The target is a globin domain-containing protein from Roseomonas: MRLQDDDIDLVRGSFWHVSRMGPETAAIFHDRLFEIAPQTRVMFPTDLTEQGTKLMSMLGSIVARLHDHEVLFPMVADLARRHVAYGAQPAHYEAVGAALMAALSRTLGERFTPDVESAWRNAYDALARTMIEAAWPPEQPAS

The starting design is a 76-residue minibinder: DEELEAAFEAMDEGEVDTYSDEKLESLADKLEAYIEDYEENADDDDDDDDDKELRYFQAEYVYSQLKKKLRRRRRR

Backbone model:
Amino acid sequence: MRLQDDDIDLVRGSFWHVSRMGPETAAIFHDRLFEIAPQTRVMFPTDLTEQGTKLMSMLGSIVARLHDHEVLFPMVADLARRHVAYGAQPAHYEAVGAALMAALSRTLGERFTPDVESAWRNAYDALARTMIEAAWPPEQPAS
Amino acid sequence: DEELEAAFEAMDEGEVDTYSDEKLESLADKLEAYIEDYEENADDDDDDDDDKELRYFQAEYVYSQLKKKLRRRRRR
Repeated sequence: MRLQDDDIDLVRGSFWHVSRMGPETAAIFHDRLFEIAPQTRVMFPTDLTEQGTKLMSMLGSIVARLHDHEVLFPMVADLARRHVAYGAQPAHYEAVGAALMAALSRTLGERFTPDVESAWRNAYDALARTMIEAAWPPEQPAS
Repeated sequence: DEELEAAFEAMDEGEVDTYSDEKLESLADKLEAYIEDYEENADDDDDDDDDKELRYFQAEYVYSQLKKKLRRRRRR
């Protein structure tokens, strides 16, 4: 699993613009997620304001560390394991990815070029694979 | 933090391109101090400040861009 330097640069530069906007990206993300996967709604509180802030914070933490795999991968693995207790399932990662791309597309508008979109898809796919493998690892010896 | 937000706005508007080397270095030093302070406290379980991680990304990104500008200006 490898992220190209060009992909990392495109993700970081485009997320800079996203980070300067208000809560719109997170709102679009949640709306789209619940359209794609209505069963996930029960995992979220009624008021999504705090969850939107947490989403943007999580994205900032990840994007800041894309060049540092030794820090990034343990961080996302731990995040993935914590969400299993909340009812996360491997299939949810597909819905989350689609919702994220929709939110970025709406927020970035013309800045969401094919190159930027490809960079985000590559980054998301690599991280999601790591997270899924961490949360649901292959069968292990007992204890 | 008014100085941090002013730095982000200057970056967002492209005003940093007009800054002198001295001003770029001064701003980079302030961002570095913020980043170091954040990293010293990164292992705290005080994650109720949700804005902290986003501001960390912003500070680190602007810092990296300012360092690139300074390197380019130092080449002949």

The site is helical. One stretch of the target presents Arg12, Gly13, Phe15, Trp16, Ser19 and Arg20, and another runs from Thr53 past Gly60 to Arg65. The binder meets them mainly with its first and fourth helices. Every structure and outcome here is computed, with no affinity measurement behind it. Each variant is built on, and compared with, the best design so far, called the reference. Replacements are always in the binder.

We begin with E5Q, Q58L and Y61F. The binder's Glu5 forms a salt bridge with the target's Arg20, Gln58 lies against target Trp16 and hydrogen-bonds to Ser19, and Tyr61 covers target Arg12, Gly13 and Trp16. Predicted affinity after these replacements is sharply reduced. The variant has no reliable placement on the target. Losing a charge and the glutamine's hydrogen bonding together could be responsible, but the effects cannot be separated.

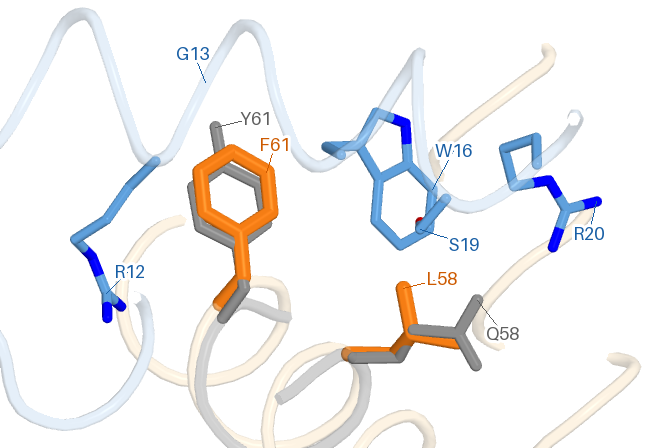
Y61F and Q58L near Arg12, Trp16 and Ser19, with old side chains in gray, new ones in orange and target residues in blue. Here and below, any dashes link polar atoms that lie close in one sampled model; a bond that most other predictions lack is treated as absent in the text.

Next come F8I, E9K and V62I. Phe8 and Val62 both rest against the target's Trp16, while Glu9 only grazes its Arg20. This variant is predicted to bind worse. Both isoleucines still reach Trp16, but Lys9 finds no lasting partner and the binder's Glu5 loses its salt bridge. A positive charge may be unwelcome near Arg20, and isoleucine may suit the tryptophan less than a flat ring does.

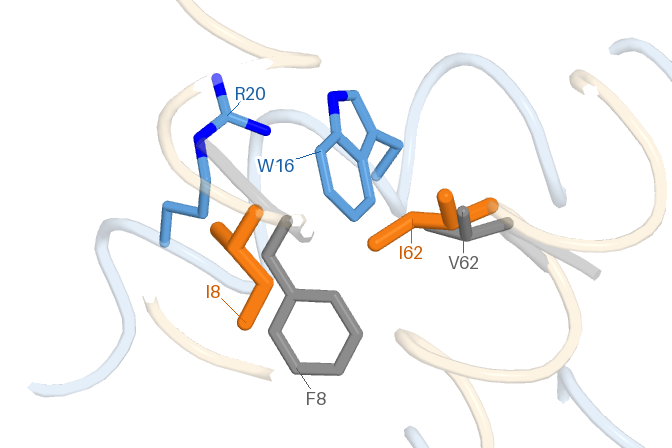
F8I and V62I with the target's Trp16 and Arg20.

E9D and F57L pair that peripheral glutamate with Phe57, which nestles among the target's Arg12, Phe15, Trp16, Gly60, Val63 and Ala64. When they are introduced, the modelled complex is weaker. Asp9 gains a salt bridge to Arg20, but Leu57 touches only target Gly60 and Ser61, and the binder's Glu53 loses its bridge to Arg65. Leucine seems unable to fill the space between the two target helices as the ring does.

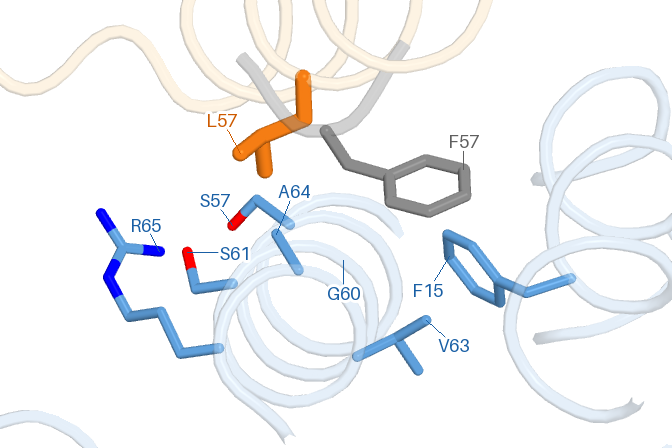
F57L with target residues including Phe15, Gly60, Ser61 and Val63.

The following variant carries D12K, Y56R and Y61F. The binder's Asp12 pairs with target Arg20, Tyr56 leans on target Ala64, and Tyr61 lies over Arg12, Gly13 and Trp16. The prediction is that the binder now holds less tightly. Phe61 keeps the tyrosine's contacts, but Lys12 gives up the salt bridge and Arg56 sits near the target's Arg65. Adding positive charge opposite arginines is the likelier problem.

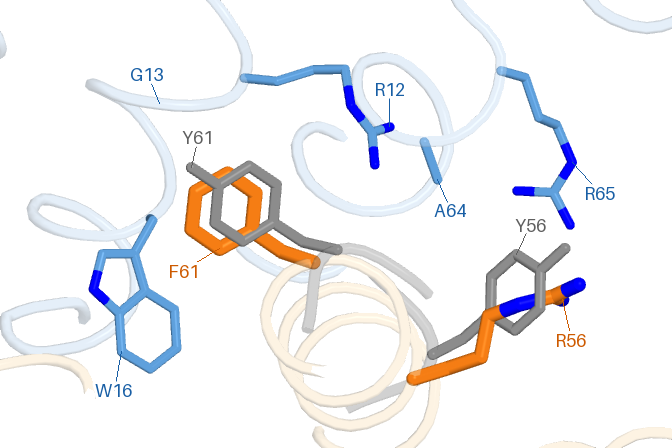
Y61F and Y56R with the target's Arg12, Gly13, Trp16, Ala64 and Arg65.

E53P and E60T replace two glutamates in the fourth helix. Glu53 contacts target Ser57 and Ser61 and pairs with Arg65, while Glu60 pairs with target Arg12. Predicted binding improves, and this variant becomes the reference. Pro53 stays against Ser57, and Thr60 hydrogen-bonds to Arg12, including through backbone. Proline may steady the beginning of the helix, and the shorter threonine may allow a closer fit. Either could outweigh the lost salt bridges, which are evidently dispensable here.

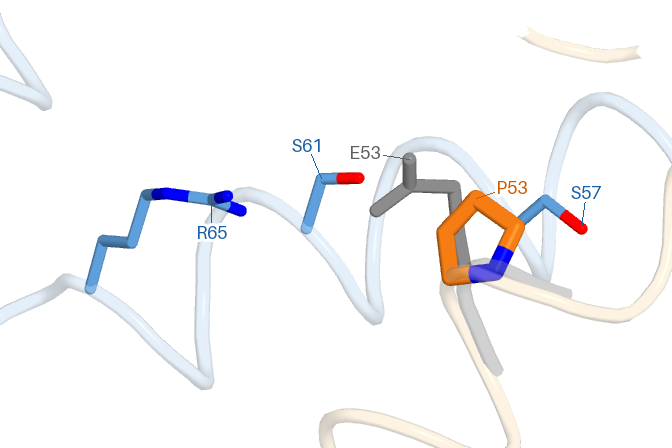
E53P with the target's Ser57, Ser61 and Arg65.

With Pro53 and Thr60 carried forward, Y56L, F57Y and Y61H alter three aromatics. Tyr56 touches target Ala64, Phe57 fills its hollow and now also reaches target Ser19, and Tyr61 spans Arg12, Gly13 and Trp16. Computed affinity falls steeply. Tyr57 hydrogen-bonds to the backbone of Arg12 and Trp16, but Leu56 has no stable contact, His61 retains only Trp16, and the binder's Thr60 loses its hydrogen bonds. The new polar contacts apparently cannot repay these losses.

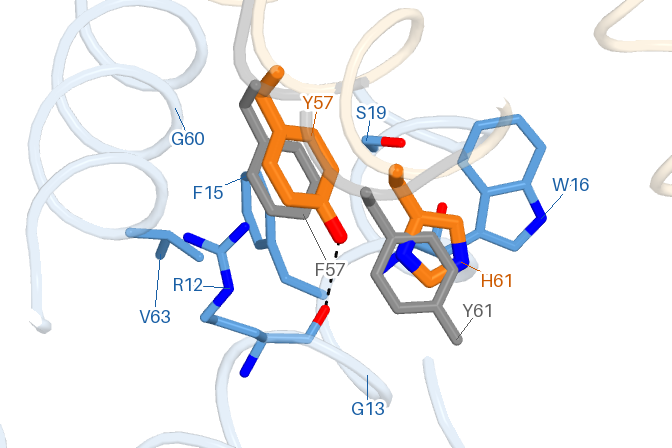
F57Y and Y61H with target residues including Arg12, Phe15, Trp16 and Gly60.

F57Y appears again with E5H, so the changes fall on the ring in the hollow and the glutamate paired with target Arg20. This variant probably binds much worse. The binder shifts, leaving Tyr57 against target Gly60, Ser61 and Ala64, away from Phe15 and Trp16, while His5 merely brushes Arg20. The added hydroxyl may be hard to accommodate in a snug, largely nonpolar space, though the missing salt bridge could contribute too.

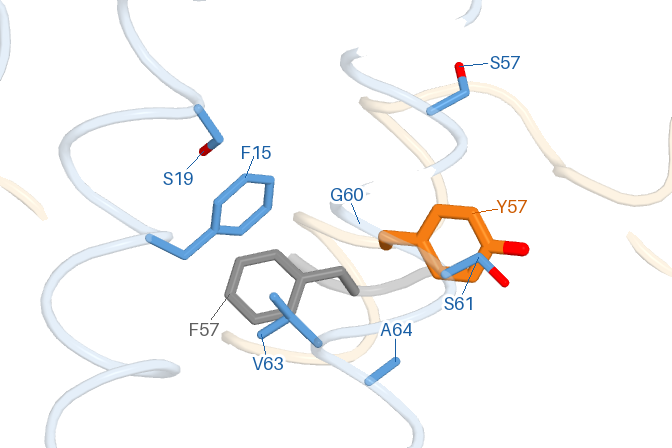
F57Y with target residues including Phe15, Gly60, Ser61 and Ala64.

F8H and F57L replace the phenylalanine beside target Trp16 and the one between the target's helices. With both introduced, the complex is predicted to be far weaker. No dependable binding arrangement emerges, so there are no new contacts to read. A plausible cause is the loss of hydrophobic surface in two places at once.

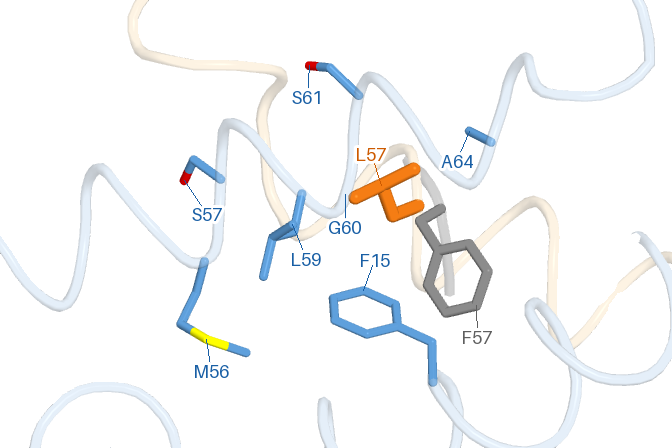
F57L laid onto the reference's pose, with target residues including Phe15, Met56, Gly60 and Ala64.

Then come F8W, Q58G and T60L. Phe8 contacts target Trp16, Gln58 hydrogen-bonds to the side chain and backbone of target Ser19, and Thr60 hydrogen-bonds to target Arg12. These replacements are expected to leave the binder attached much less tightly. Its position is again uncertain. Glycine and leucine lack polar side chains, and glycine tends to loosen a helix, but the bulkier Trp8 cannot be ruled out as a cause.

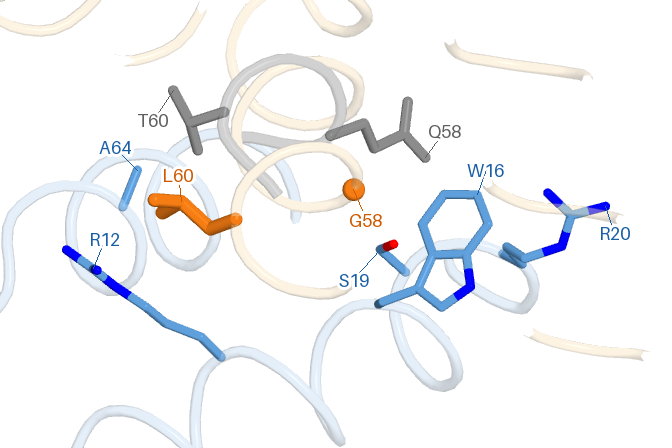
Q58G and T60L with the target's Arg12, Trp16, Ser19, Arg20 and Ala64.

D51R and Y61G change Asp51, which skims target Thr53 and Ser57, and Tyr61, the ring over Arg12, Gly13 and Trp16. Modelled binding deteriorates markedly. Arg51 remains as peripheral as the aspartate, whereas Gly61 hardly reaches Arg12, and Thr60 loses its backbone hydrogen bond. Since the target's Gly13 has no side chain, it probably leaves room that a large binder residue needs to fill.

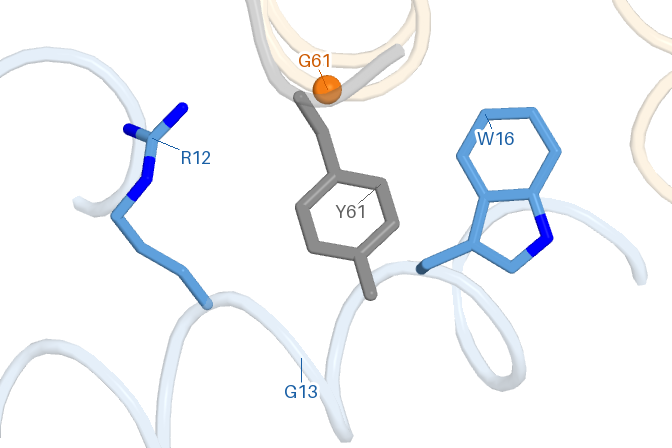
Y61G with the target's Arg12, Gly13 and Trp16.

D50G and Y61T revisit that tyrosine along with the loop residue Asp50, which makes a backbone hydrogen bond to target Ser57 but sits near the like-charged target Glu50. Predicted affinity is greatly reduced. Gly50 keeps the bond and removes the charge. Thr61 hydrogen-bonds to Arg12 and touches Trp16, yet leaves Gly13 uncovered, suggesting that a small polar group is a poor substitute for the ring.

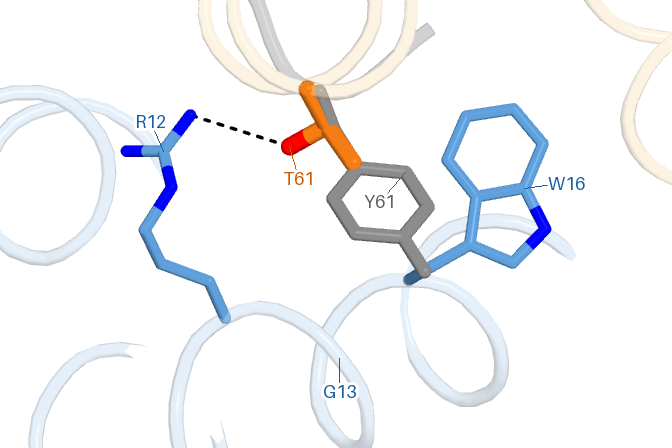
Y61T with the target's Arg12, Gly13 and Trp16.

Another variant combines Y38Q, P53Y and Y61M. Tyr38 is just within reach of target Arg65, Pro53 rests on target Ser57, and Tyr61 has its usual three-way seat. It is predicted to bind far worse. Gln38 makes no persistent contact, Tyr53 adds target Ser61, and Met61 reaches Arg12 and Trp16 but misses Gly13. A flexible chain may cover this patch less well than a ring, although removing the proline could matter as well.

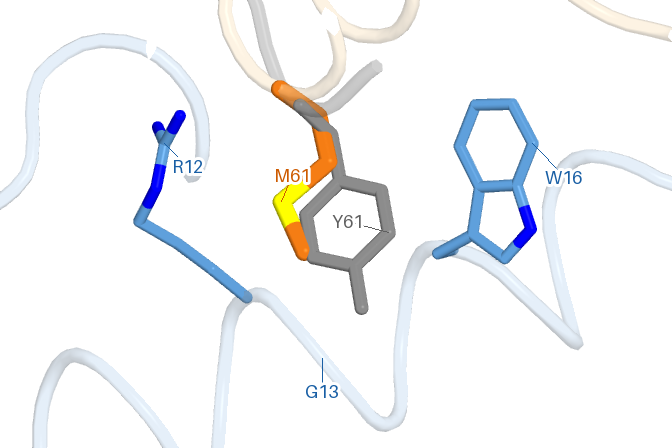
Y61M with the target's Arg12, Gly13 and Trp16.

E5V, F8V and S64E affect Glu5, paired with target Arg20, Phe8, against target Trp16, and Ser64, at the fringe of target Arg12. The computed complex is weaker. Glu64 gains a salt bridge to Arg12 and Val8 still touches Trp16, but Val5 loses hold of Arg20, and the binder's Gln58 and Thr60 each lose a backbone hydrogen bond. The new charge pair seems insufficient to offset the thinner packing and lost polar contacts.

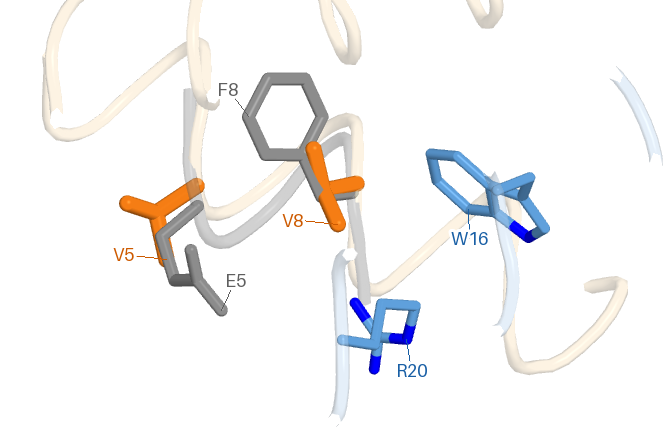
F8V and E5V with the target's Trp16 and Arg20.

E9I, D12E and F57L involve two acids facing target Arg20, the marginal Glu9 and the salt-bridged Asp12, plus Phe57 in its hollow. The binder is predicted to hold much less tightly. Ile9 stays marginal, and Glu12 keeps the bridge while adding packing against Trp16 and Arg20. However, Leu57 touches only target Gly60, and the binder moves, pulling Pro53 and Tyr56 off their partners. This again points to the phenylalanine as an anchor.

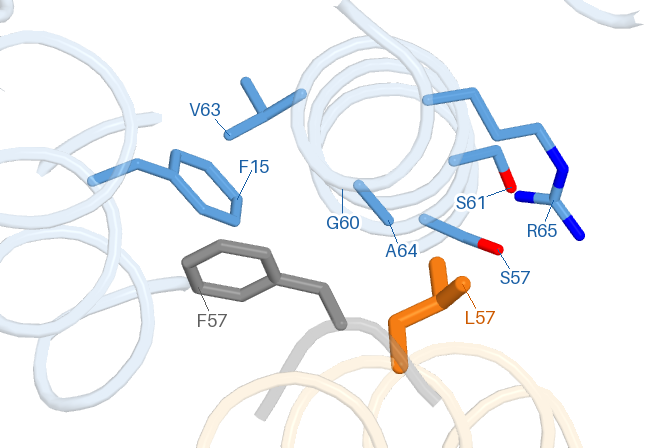
F57L with target residues including Phe15, Ser57, Gly60 and Ala64.

Now consider M11F, A42E and D50P. Met11 lies against target Trp16, Ala42 has no regular partner, and Asp50 bonds to target Ser57 while sitting close to target Glu50. Binding improves in the prediction, making this the new reference. Phe11 packs against Trp16, Pro50 settles on target Thr53, and both Glu42 and the binder's existing Glu39 pair with Arg65. The binder's Asp12 trades its Arg20 bridge for a hydrogen bond to Trp16. Aromatic packing, added attraction and relieved repulsion could each help, and none is tested alone.

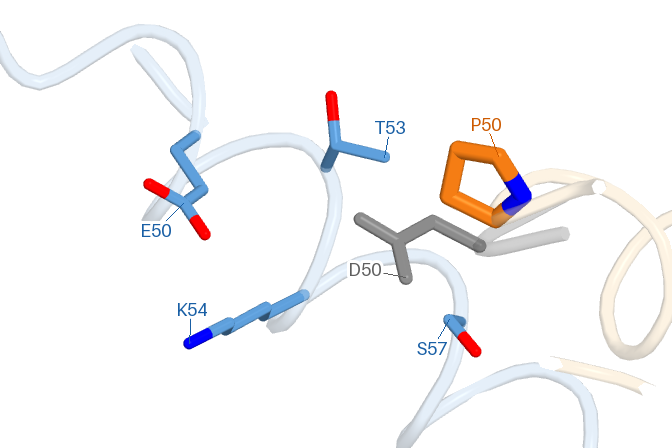
D50P with the target's Glu50, Thr53, Lys54 and Ser57.

On that background, Y38M and F57V replace Tyr38, now lightly touching target Ser61, and Phe57, still between the target's helices. Expected affinity drops substantially. Met38 has no consistent contact. Val57 keeps target Phe15, Gly60, Val63 and Ala64 but loses Arg12, Trp16 and Ser19, while the binder's Glu39 and Tyr56 lose their contacts with Arg65. Valine looks too short to span the hollow.

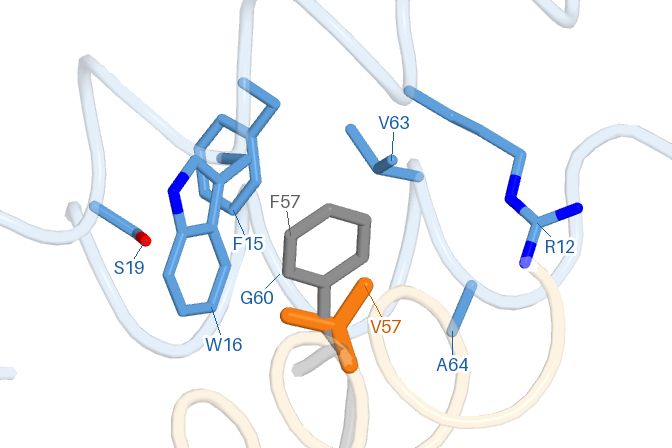
F57V with the target's Arg12, Phe15, Trp16, Ser19, Gly60, Val63 and Ala64.

The best design overall carries M11F, A42E, D50P, E53P and E60T, and is predicted to bind better than the start, with a confidently modelled interface: DEELEAAFEAFDEGEVDTYSDEKLESLADKLEAYIEDYEENEDDDDDDDPDKPLRYFQATYVYSQLKKKLRRRRRR

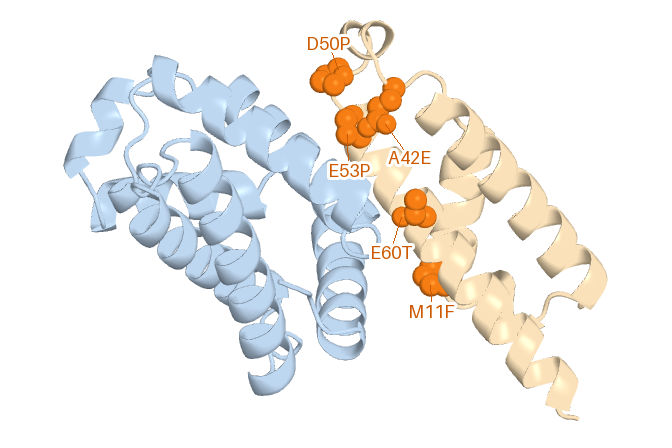
The final complex, with the target in pale blue, the binder in pale orange and side chains that differ from the start as orange spheres.

Although every replacement is judged in combination with others, the predictions consistently favor two rings on the binder's fourth helix. Phe57 fills the hollow by target Phe15, Trp16 and Gly60, and variants with leucine, valine or tyrosine there all fare worse. Tyr61 covers target Arg12, Gly13 and Trp16. Glycine, threonine, histidine and methionine cover less, while phenylalanine preserves the contacts but appears only in variants that lose ground.

Around these, the predictions favor hydrophobic side chains surrounding the target's Trp16, supplied by Phe8, Phe11 and Val62, with Leu54 against target Phe15. They favor neutral hydrogen bonders at Gln58 and Thr60, for target Ser19 and Arg12, and accommodate prolines at binder positions 50 and 53. At the rim, acids suit the target's arginines: Glu5 for Arg20, and Glu39 and Glu42 for Arg65, which Tyr56 also contacts. The models argue against positive charge facing those arginines, and against giving up aromatic packing in the hope that an extra salt bridge will pay for it.